# Recognition of a Propionispira helix-turn-helix protein by a nanobody

The target was a helix-turn-helix protein from Propionispira, possibly a single domain of it.

Target sequence: MLFFIWEGDILDILNTRFKNIREKLHLSQKDLGNELGLSNSGISNIEKGIRSVTDKHIKLLSAVFNVNETWLRTGIGEMFIEPDDSAIEQLAKTYNLDKFDQQLLLTYLELPKSDRAILKKYILNLSAKISAPTSSTD

Starting nanobody, numbered sequentially along the chain: QVQLQESGGGLVQPGGSLRLSCAASGSSISGNYIGWYRQAPGKQREPVAISLSVDVLLYAEPVKGRFTISRDNAQNKVYLQMNSLKPEDTAVYYCWLMLLKTTESSWGQGTQVTVSS

Predicted starting complex, target first:
């Protein structure tokens, strides 16, 4: 007992994480049920640990809400994965971008518009200095 | 710090239309969840429409077919087009943003929508 988790305790822990997803999204049990094809009472029974979270439920949470399956099953990692990783991954495949390139793009896009404008001005100023004649004979 | 500013609420007759707008600052809405919740007097706040991405949109059953959510990631805004409004749509409408990295939610101040004949 001290070295093992009961199967019921494992289901309760997983079922607790299932409930936490709904609470983070500020959804009622009815609202989440509509997205998973479950009644209000179906969601309630899962959250109480009476009913198991199935593989189908986990796949739907991942597909619709970007829930990290590993986190839901084990508690390891972040609750959500970033949606639409496919856009950056698609660019990475098309242009052979490595992880550093991908993080550079994401970091730039995450900047506020005003900060991006400042960075653009710096780059344009640098470009003008590099392109200027080294000496004027004109 | 994330800030959300709603606009476009008001008084409208049944069957009328309104368009709500929400401008986000302090974080990008791209890669995050943004949407609309509402709270009628004496009731709990409830979801109305949520944009999980440009293409993945969730609607509460009472508003399906009448309301349309859309987002503009470049301008950092979300919209709610409300058509065929009914008296039961009367509520304070709140803009909502959830950062997926932190699971933290931010809320606007709310905008009143009143549907009355």
């Amino acid at each position: 007992m001290l070295f093992f988790i009961w199967e019921g305790d494992i289901l309760d822990i997983l079922n607790t994480r299932f409930k936490n997803i709904r609470e983070k999204l500020h959804l009622s049990q009815k609202d989440l049920g509509n997205e998973l094809g479950l009644s209000n009472s179906g969601i309630s029974n899962i959250e109480k640990g009476i009913r198991s979270v199935t593989d189908k439920h986990i796949k739907l949470l991942s597909a619709v809400f970007n829930v990290n399956e590993t986190w839901l099953r084990t508690g390891i990692g972040e609750m959500f994965i970033e949606p639409d990783d496919s856009a950056i991954e698609q660019l990475a495949k098309t242009y052979n971008l490595d992880k550093f390139d991908q993080q550079l793009l994401l970091t730039y896009l995450e900047l506020p518009k005003s900060d991006r404008a400042i960075l653009k001005k710096y780059i344009l100023n640098l470009s003008a200095k590099i392109s200027a004649p080294t000496s004027s004979t004109d | 710090q994330v800030q959300l500013q709603e606009s476009g609420g008001g008084l409208v007759q049944p069957g009328g239309s309104l368009r709500l707008s929400c401008a986000a600052s302090g974080s990008s809405i791209s890669g995050n969840y943004i949407g609309w919740y509402r709270q009628a007097p004496g009731k709990q706040r409830e979801p109305v429409a949520i944009s999980l991405s440009v293409d993945v949109l969730l609607y509460a059953e009472p508003v399906k077919g009448r309301f349309t959510i859309s987002r503009d990631n470049a301008q950092n805004k979300v919209y709610l087009q409300m058509n065929s409004l009914k008296p039961e749509d009367t509520a304070v409408y709140y803009c909502w943003l959830m950062l997926l990295k932190t699971t933290e939610s931010s809320w606007g101040q709310g905008t009143q929508v009143t549907v009355s004949s």

All structures and outcomes described here were computed predictions, and binding was never measured.

## 1. Gly31Leu + Met98Trp

In the starting nanobody, Gly31 of CDR1 grazed target Pro83, while Met98 of CDR3 lay against target Leu25 and Phe80. Predicted affinity fell when both were enlarged. The variant could not be placed reliably on the target. Crowding was a plausible cause, but either mutation could have been responsible.

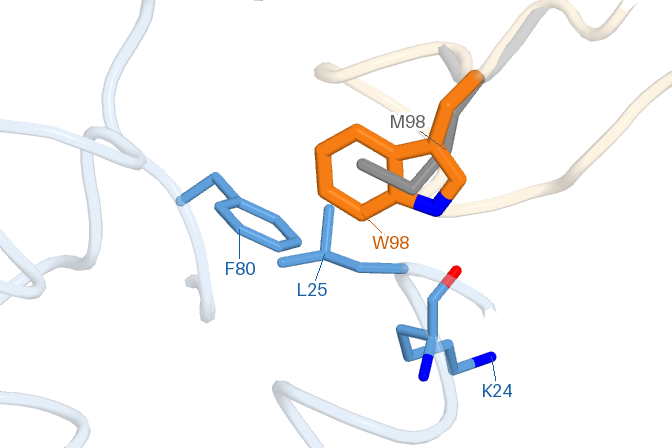
Met98Trp overlaid on the earlier pose, with the old side chain gray, the new one orange, and target Lys24, Leu25 and Phe80 blue. Only one of the repeated predictions is pictured each time, with dashes for its possible hydrogen bonds; the text follows the consensus of the predictions, so the two can differ.

## 2. Leu100Phe

Leu100 of CDR3 rested on target Phe80 and Pro83. Phenylalanine gave a better predicted binder, which became the current lead. The ring kept both contacts and added target Ile81 and Glu82, suggesting that its broad face covered this loop more fully. Binder Tyr33 also shifted its packing from target Phe65 to Phe80 and Pro83.

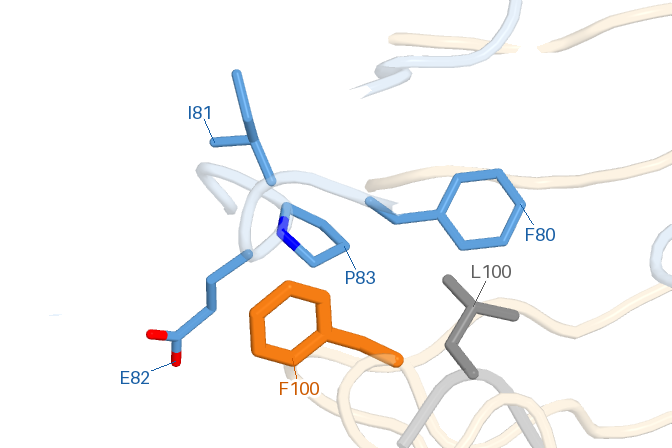
Leu100Phe beside target Phe80, Ile81, Glu82 and Pro83.

## 3. Tyr33His

Tyr33 of CDR1 touched target Leu25, Phe80 and Pro83 and hydrogen-bonded to the Phe65 backbone. The calculation favored histidine, and the mutation was carried forward. His33 retained only the Phe80 and Pro83 contacts, but binder Leu52 and Val56 now reached target Asn66, and binder Ser53 reached Pro83. The smaller ring may have let CDR2 settle closer.

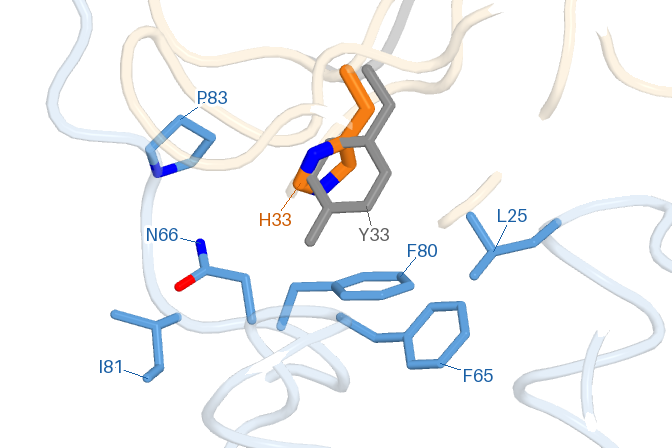
Tyr33His among target Leu25, Phe65, Asn66, Phe80 and Pro83.

## 4. Thr103Arg

Thr103 of CDR3 sat against target Lys24 and Met79, with a hydrogen bond to the lysine. With arginine, predicted affinity fell sharply. No dependable binding geometry emerged, although a long, positively charged side chain would probably be unwelcome beside Lys24.

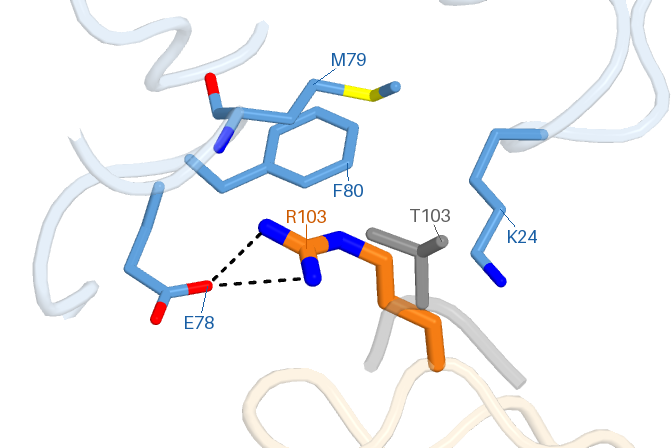
Thr103Arg near target Lys24, Glu78, Met79 and Phe80.

## 5. Leu52Val

Leu52 of CDR2 contacted target Phe65, Asn66 and Phe80. The valine variant was a much poorer predicted binder. Val52 no longer reached Phe80, the nanobody shifted, and the salt bridge from binder Arg71 to target Asp85 disappeared. Valine, one carbon shorter and branched nearer the backbone, seemed unable to span the two aromatic rings.

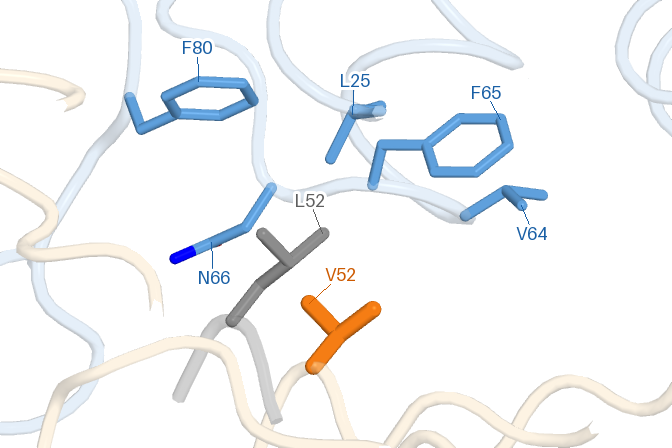
Leu52Val with target Phe65, Asn66 and Phe80.

## 6. Leu52Ala

The same leucine, lying against target Phe65, Asn66 and Phe80, was trimmed to a methyl side chain. This mutation was strongly disfavored by the calculation. Ala52 still touched Phe65 and made a backbone hydrogen bond to Asn66, but its Phe80 contact and the binder's salt bridge to Asp85 were lost. The new bond apparently could not make up for the missing hydrophobic bulk.

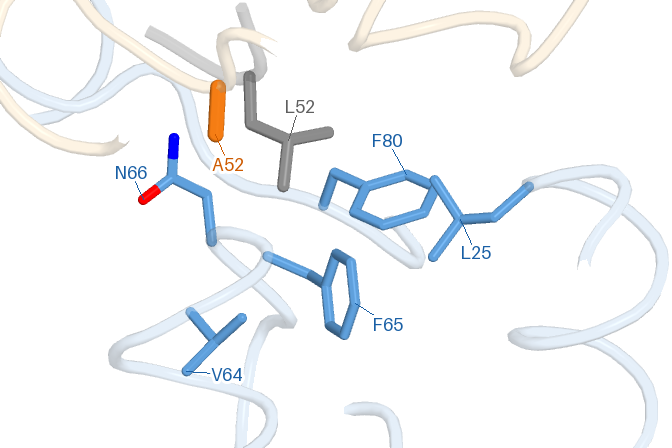
Leu52Ala with target Val64, Phe65, Asn66 and Phe80.

## 7. Thr103Asn

Asparagine replaced binder Thr103, the neighbor of target Lys24 and Met79. Predicted affinity fell steeply, and the arrangement of the complex became uncertain. Asparagine can form hydrogen bonds but lacks threonine's methyl group, so the site may have needed some nonpolar surface.

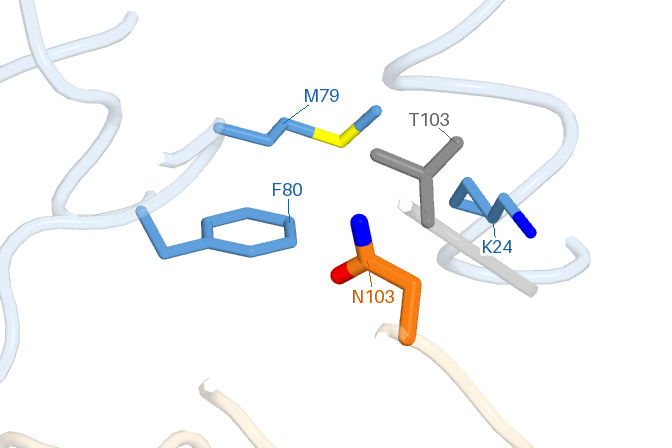
Thr103Asn beside target Lys24, Met79 and Phe80.

## 8. Leu52Ser

Serine put a small polar group where binder Leu52 had met target Phe65, Asn66 and Phe80. The result was a far poorer predicted binder. In a shifted pose, Ser52 hydrogen-bonded to the backbone of target Val64 but made none of leucine's packing contacts, and the salt bridge to target Asp85 again broke. A hydroxyl was presumably a poor substitute for hydrocarbon between two phenylalanines.

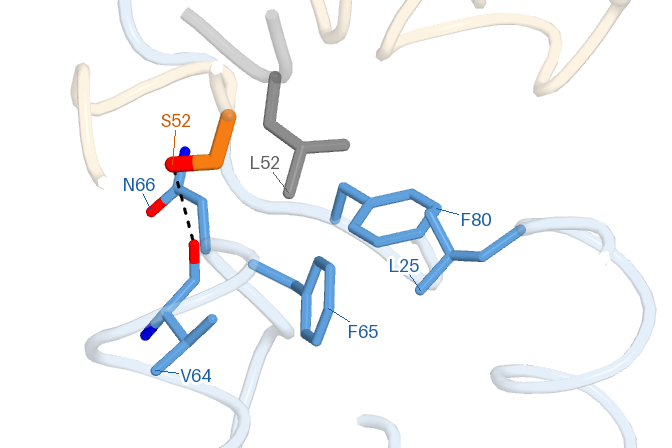
Leu52Ser near target Val64, Phe65, Asn66 and Phe80.

## 9. Ile29Thr + Ser53Tyr

Ile29 of CDR1 had no consistent contact with the target, whereas Ser53 of CDR2 touched target Pro83. The calculation strongly disfavored the pair and gave no trustworthy pose. Tyrosine may have been too large for the space beside Pro83, though losing isoleucine could also have disturbed CDR1.

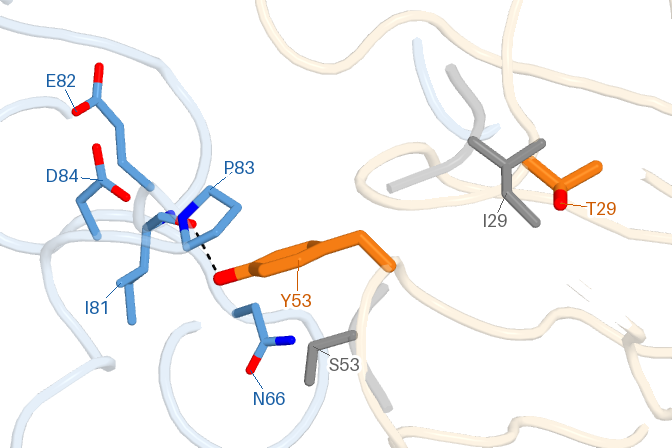
Ile29Thr + Ser53Tyr with target Asn66 and Ile81 through Asp84.

## 10. Gly31Leu + Ser53Phe

In the current lead, the Gly31 backbone hydrogen-bonded to target Asp85, and Ser53 lay against target Pro83. Mutating both made predicted affinity fall markedly. New contacts could not be assigned with confidence. Added bulk was again a possible cause, but neither position was mutated alone.

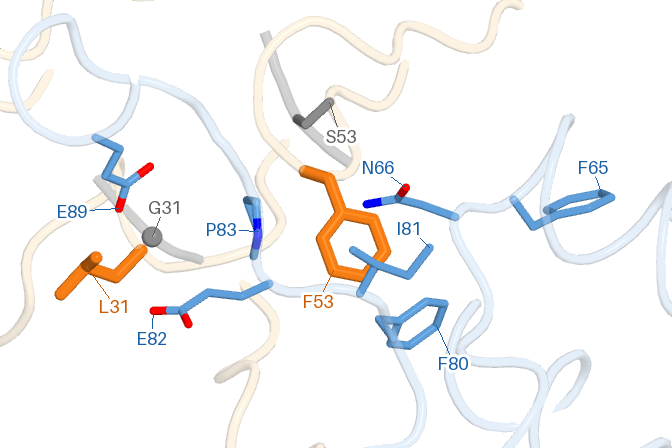
Gly31Leu + Ser53Phe overlaid on the earlier pose, near target Phe65, Asn66 and Phe80 through Pro83.

## 11. Leu52Ile + Val54Asp

Binder Leu52 bridged target Phe65, Asn66 and Phe80, and binder Val54 touched target Asp85. The double variant was a much poorer predicted binder, with no well-defined placement. Asp54 may have repelled Asp85, or isoleucine, branched like valine, may have fitted badly despite matching leucine in size.

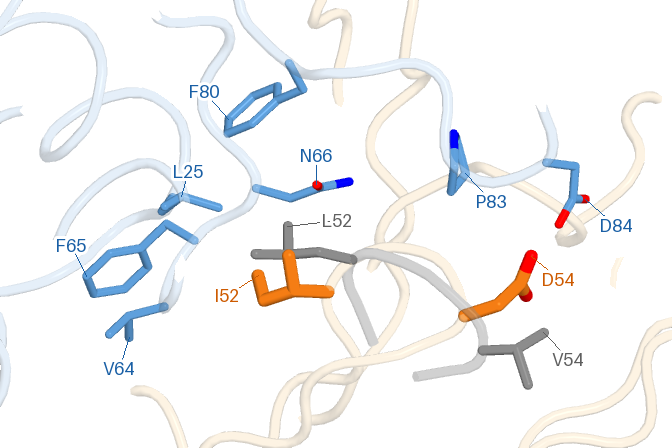
Leu52Ile + Val54Asp with target Phe65, Asn66, Phe80, Pro83 and Asp84.

## 12. Met98Phe

Met98 of the current lead lay against target Lys24 and Phe80. Phenylalanine was heavily disfavored by the calculation. With no reliable complex to inspect, the reason remained tentative: a rigid ring may not have fitted a space that flexible methionine could follow, which would also agree with the earlier tryptophan variant.

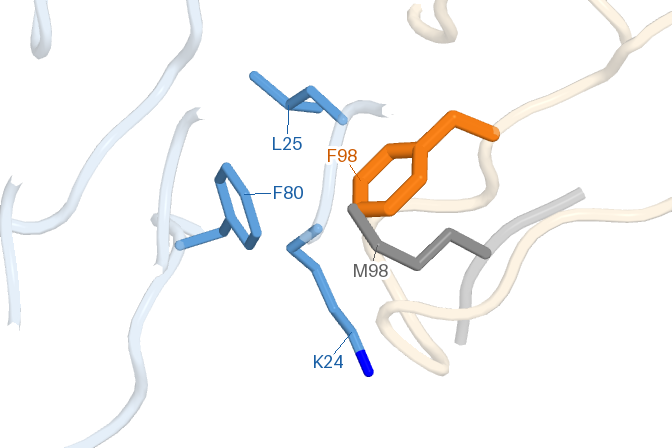
Met98Phe beside target Lys24, Leu25 and Phe80.

## 13. Val56Thr + Leu58Tyr

In CDR2, Val56 touched target Asn66, and Leu58 touched target Val64 and Phe65. Predicted affinity rose, and both mutations passed into the current lead. Thr56 hydrogen-bonded to Asn66, while Tyr58 lay against target Glu35 and Phe65.

The nanobody also moved, exchanging its salt bridge to target Asp85 for one between binder Lys64 and target Glu35, although binder Glu61 brought a like charge close to Glu35. A polar partner for the asparagine and a wider ring against the target's helices may both have helped, but their effects could not be separated.

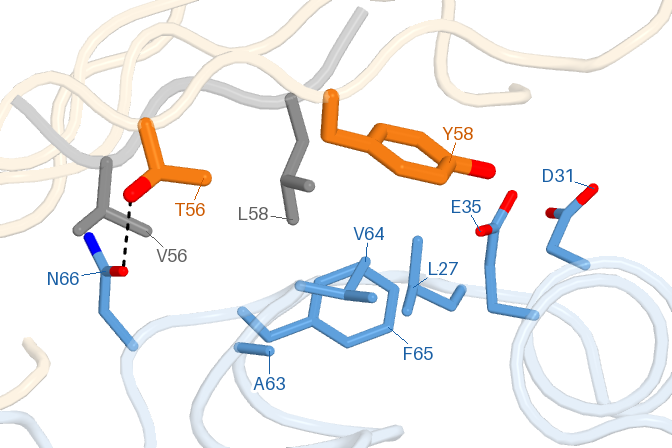
Val56Thr + Leu58Tyr with target Glu35, Val64, Phe65 and Asn66.

## 14. Ser105Asp

Ser105 of CDR3 hydrogen-bonded to target His26. Aspartate left predicted affinity essentially unchanged and was not retained. Asp105 kept the bond, suggesting that either polar side chain could partner the histidine. Elsewhere, binder Leu52 regained target Phe80, while CDR2 lost contacts with target Asn66.

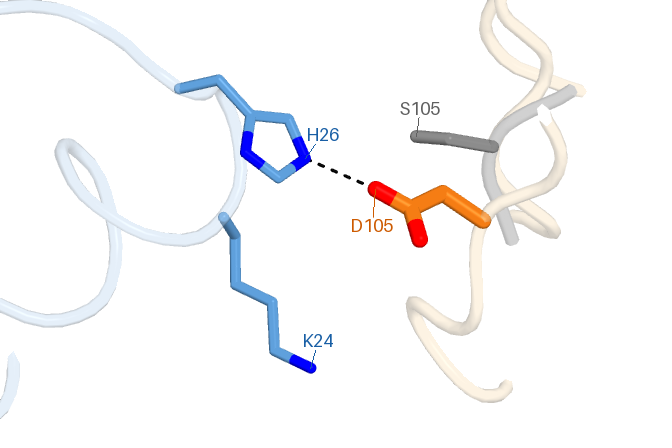
Ser105Asp beside target Lys24 and His26.

## 15. Lys101Gln + Thr103Asn

Binder Lys101 only brushed target Glu78, while Thr103 now touched target Lys24, Met79 and Phe80 and still hydrogen-bonded to Lys24. This variant was a far poorer predicted binder than the current lead. Gln101 remained peripheral, and Asn103 kept only its packing against Lys24. Given the result for Thr103Asn alone, that mutation was the likelier cause.

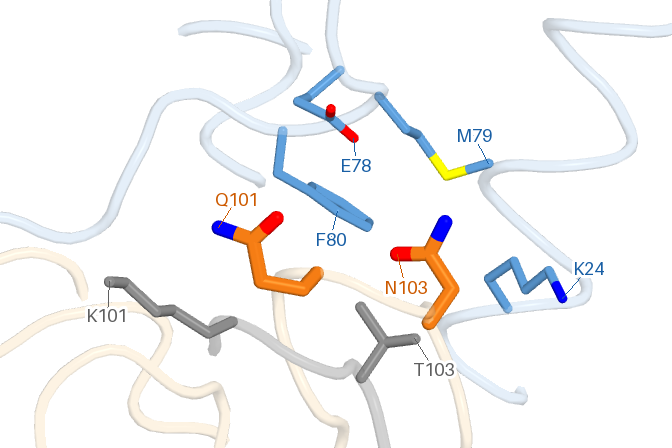
Lys101Gln + Thr103Asn near target Lys24, Glu78, Met79 and Phe80.

## 16. Val54Ile + Thr103Leu

Binder Val54 rested on target Asn66, and binder Thr103 on target Lys24, Met79 and Phe80. The calculation showed no clear preference, so the current lead stood. Ile54 added contacts with target Ile81 and Pro83, and binder Lys101 formed a salt bridge with target Glu78. Leu103 lost the hydrogen bond to Lys24 but kept all three neighbors. Nonpolar packing may therefore have mattered more than that bond, although the gains elsewhere could have masked a cost.

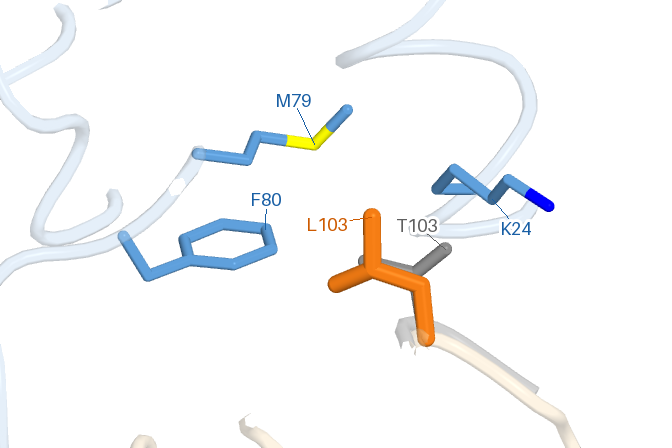
Thr103Leu with target Lys24, Met79 and Phe80, the earlier binder overlaid on the new pose.

## The final design and the target's preferences

The best design carried Tyr33His + Val56Thr + Leu58Tyr + Leu100Phe. It was a far better predicted binder than the starting nanobody, and its interface was modelled with confidence.

Final sequence: QVQLQESGGGLVQPGGSLRLSCAASGSSISGNHIGWYRQAPGKQREPVAISLSVDTLYYAEPVKGRFTISRDNAQNKVYLQMNSLKPEDTAVYYCWLMLFKTTESSWGQGTQVTVSS

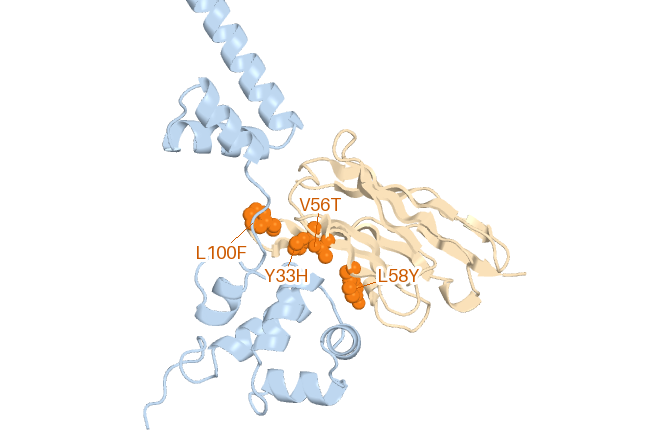
The whole final complex, with the target pale blue, the binder pale orange, and side chains that differ from the start as orange spheres.

The predictions favored closely fitted side chains around target Phe65 and Phe80: leucine at binder position 52, flexible methionine at 98, and histidine over tyrosine at 33. At 103 they favored threonine against target Lys24, Met79 and Phe80, with leucine tolerated alongside Val54Ile. Larger rings suited position 100, where phenylalanine covered the target loop around Pro83, and position 58, where tyrosine was favored jointly with a threonine at 56 that hydrogen-bonded to target Asn66.

Unchanged binder residues completed the interface. Tyr37, Trp96 and Trp107 surrounded target His26, to which serine or aspartate at 105 could hydrogen-bond, and binder Pro47 lay against target Leu27 and Asp31.

The predictions argued most clearly against smaller side chains at binder position 52, an aromatic ring at 98, and arginine or asparagine at 103. Bulky residues at 31 or 53, and isoleucine at 52 with aspartate at 54, were also disfavored, though only tested within double variants.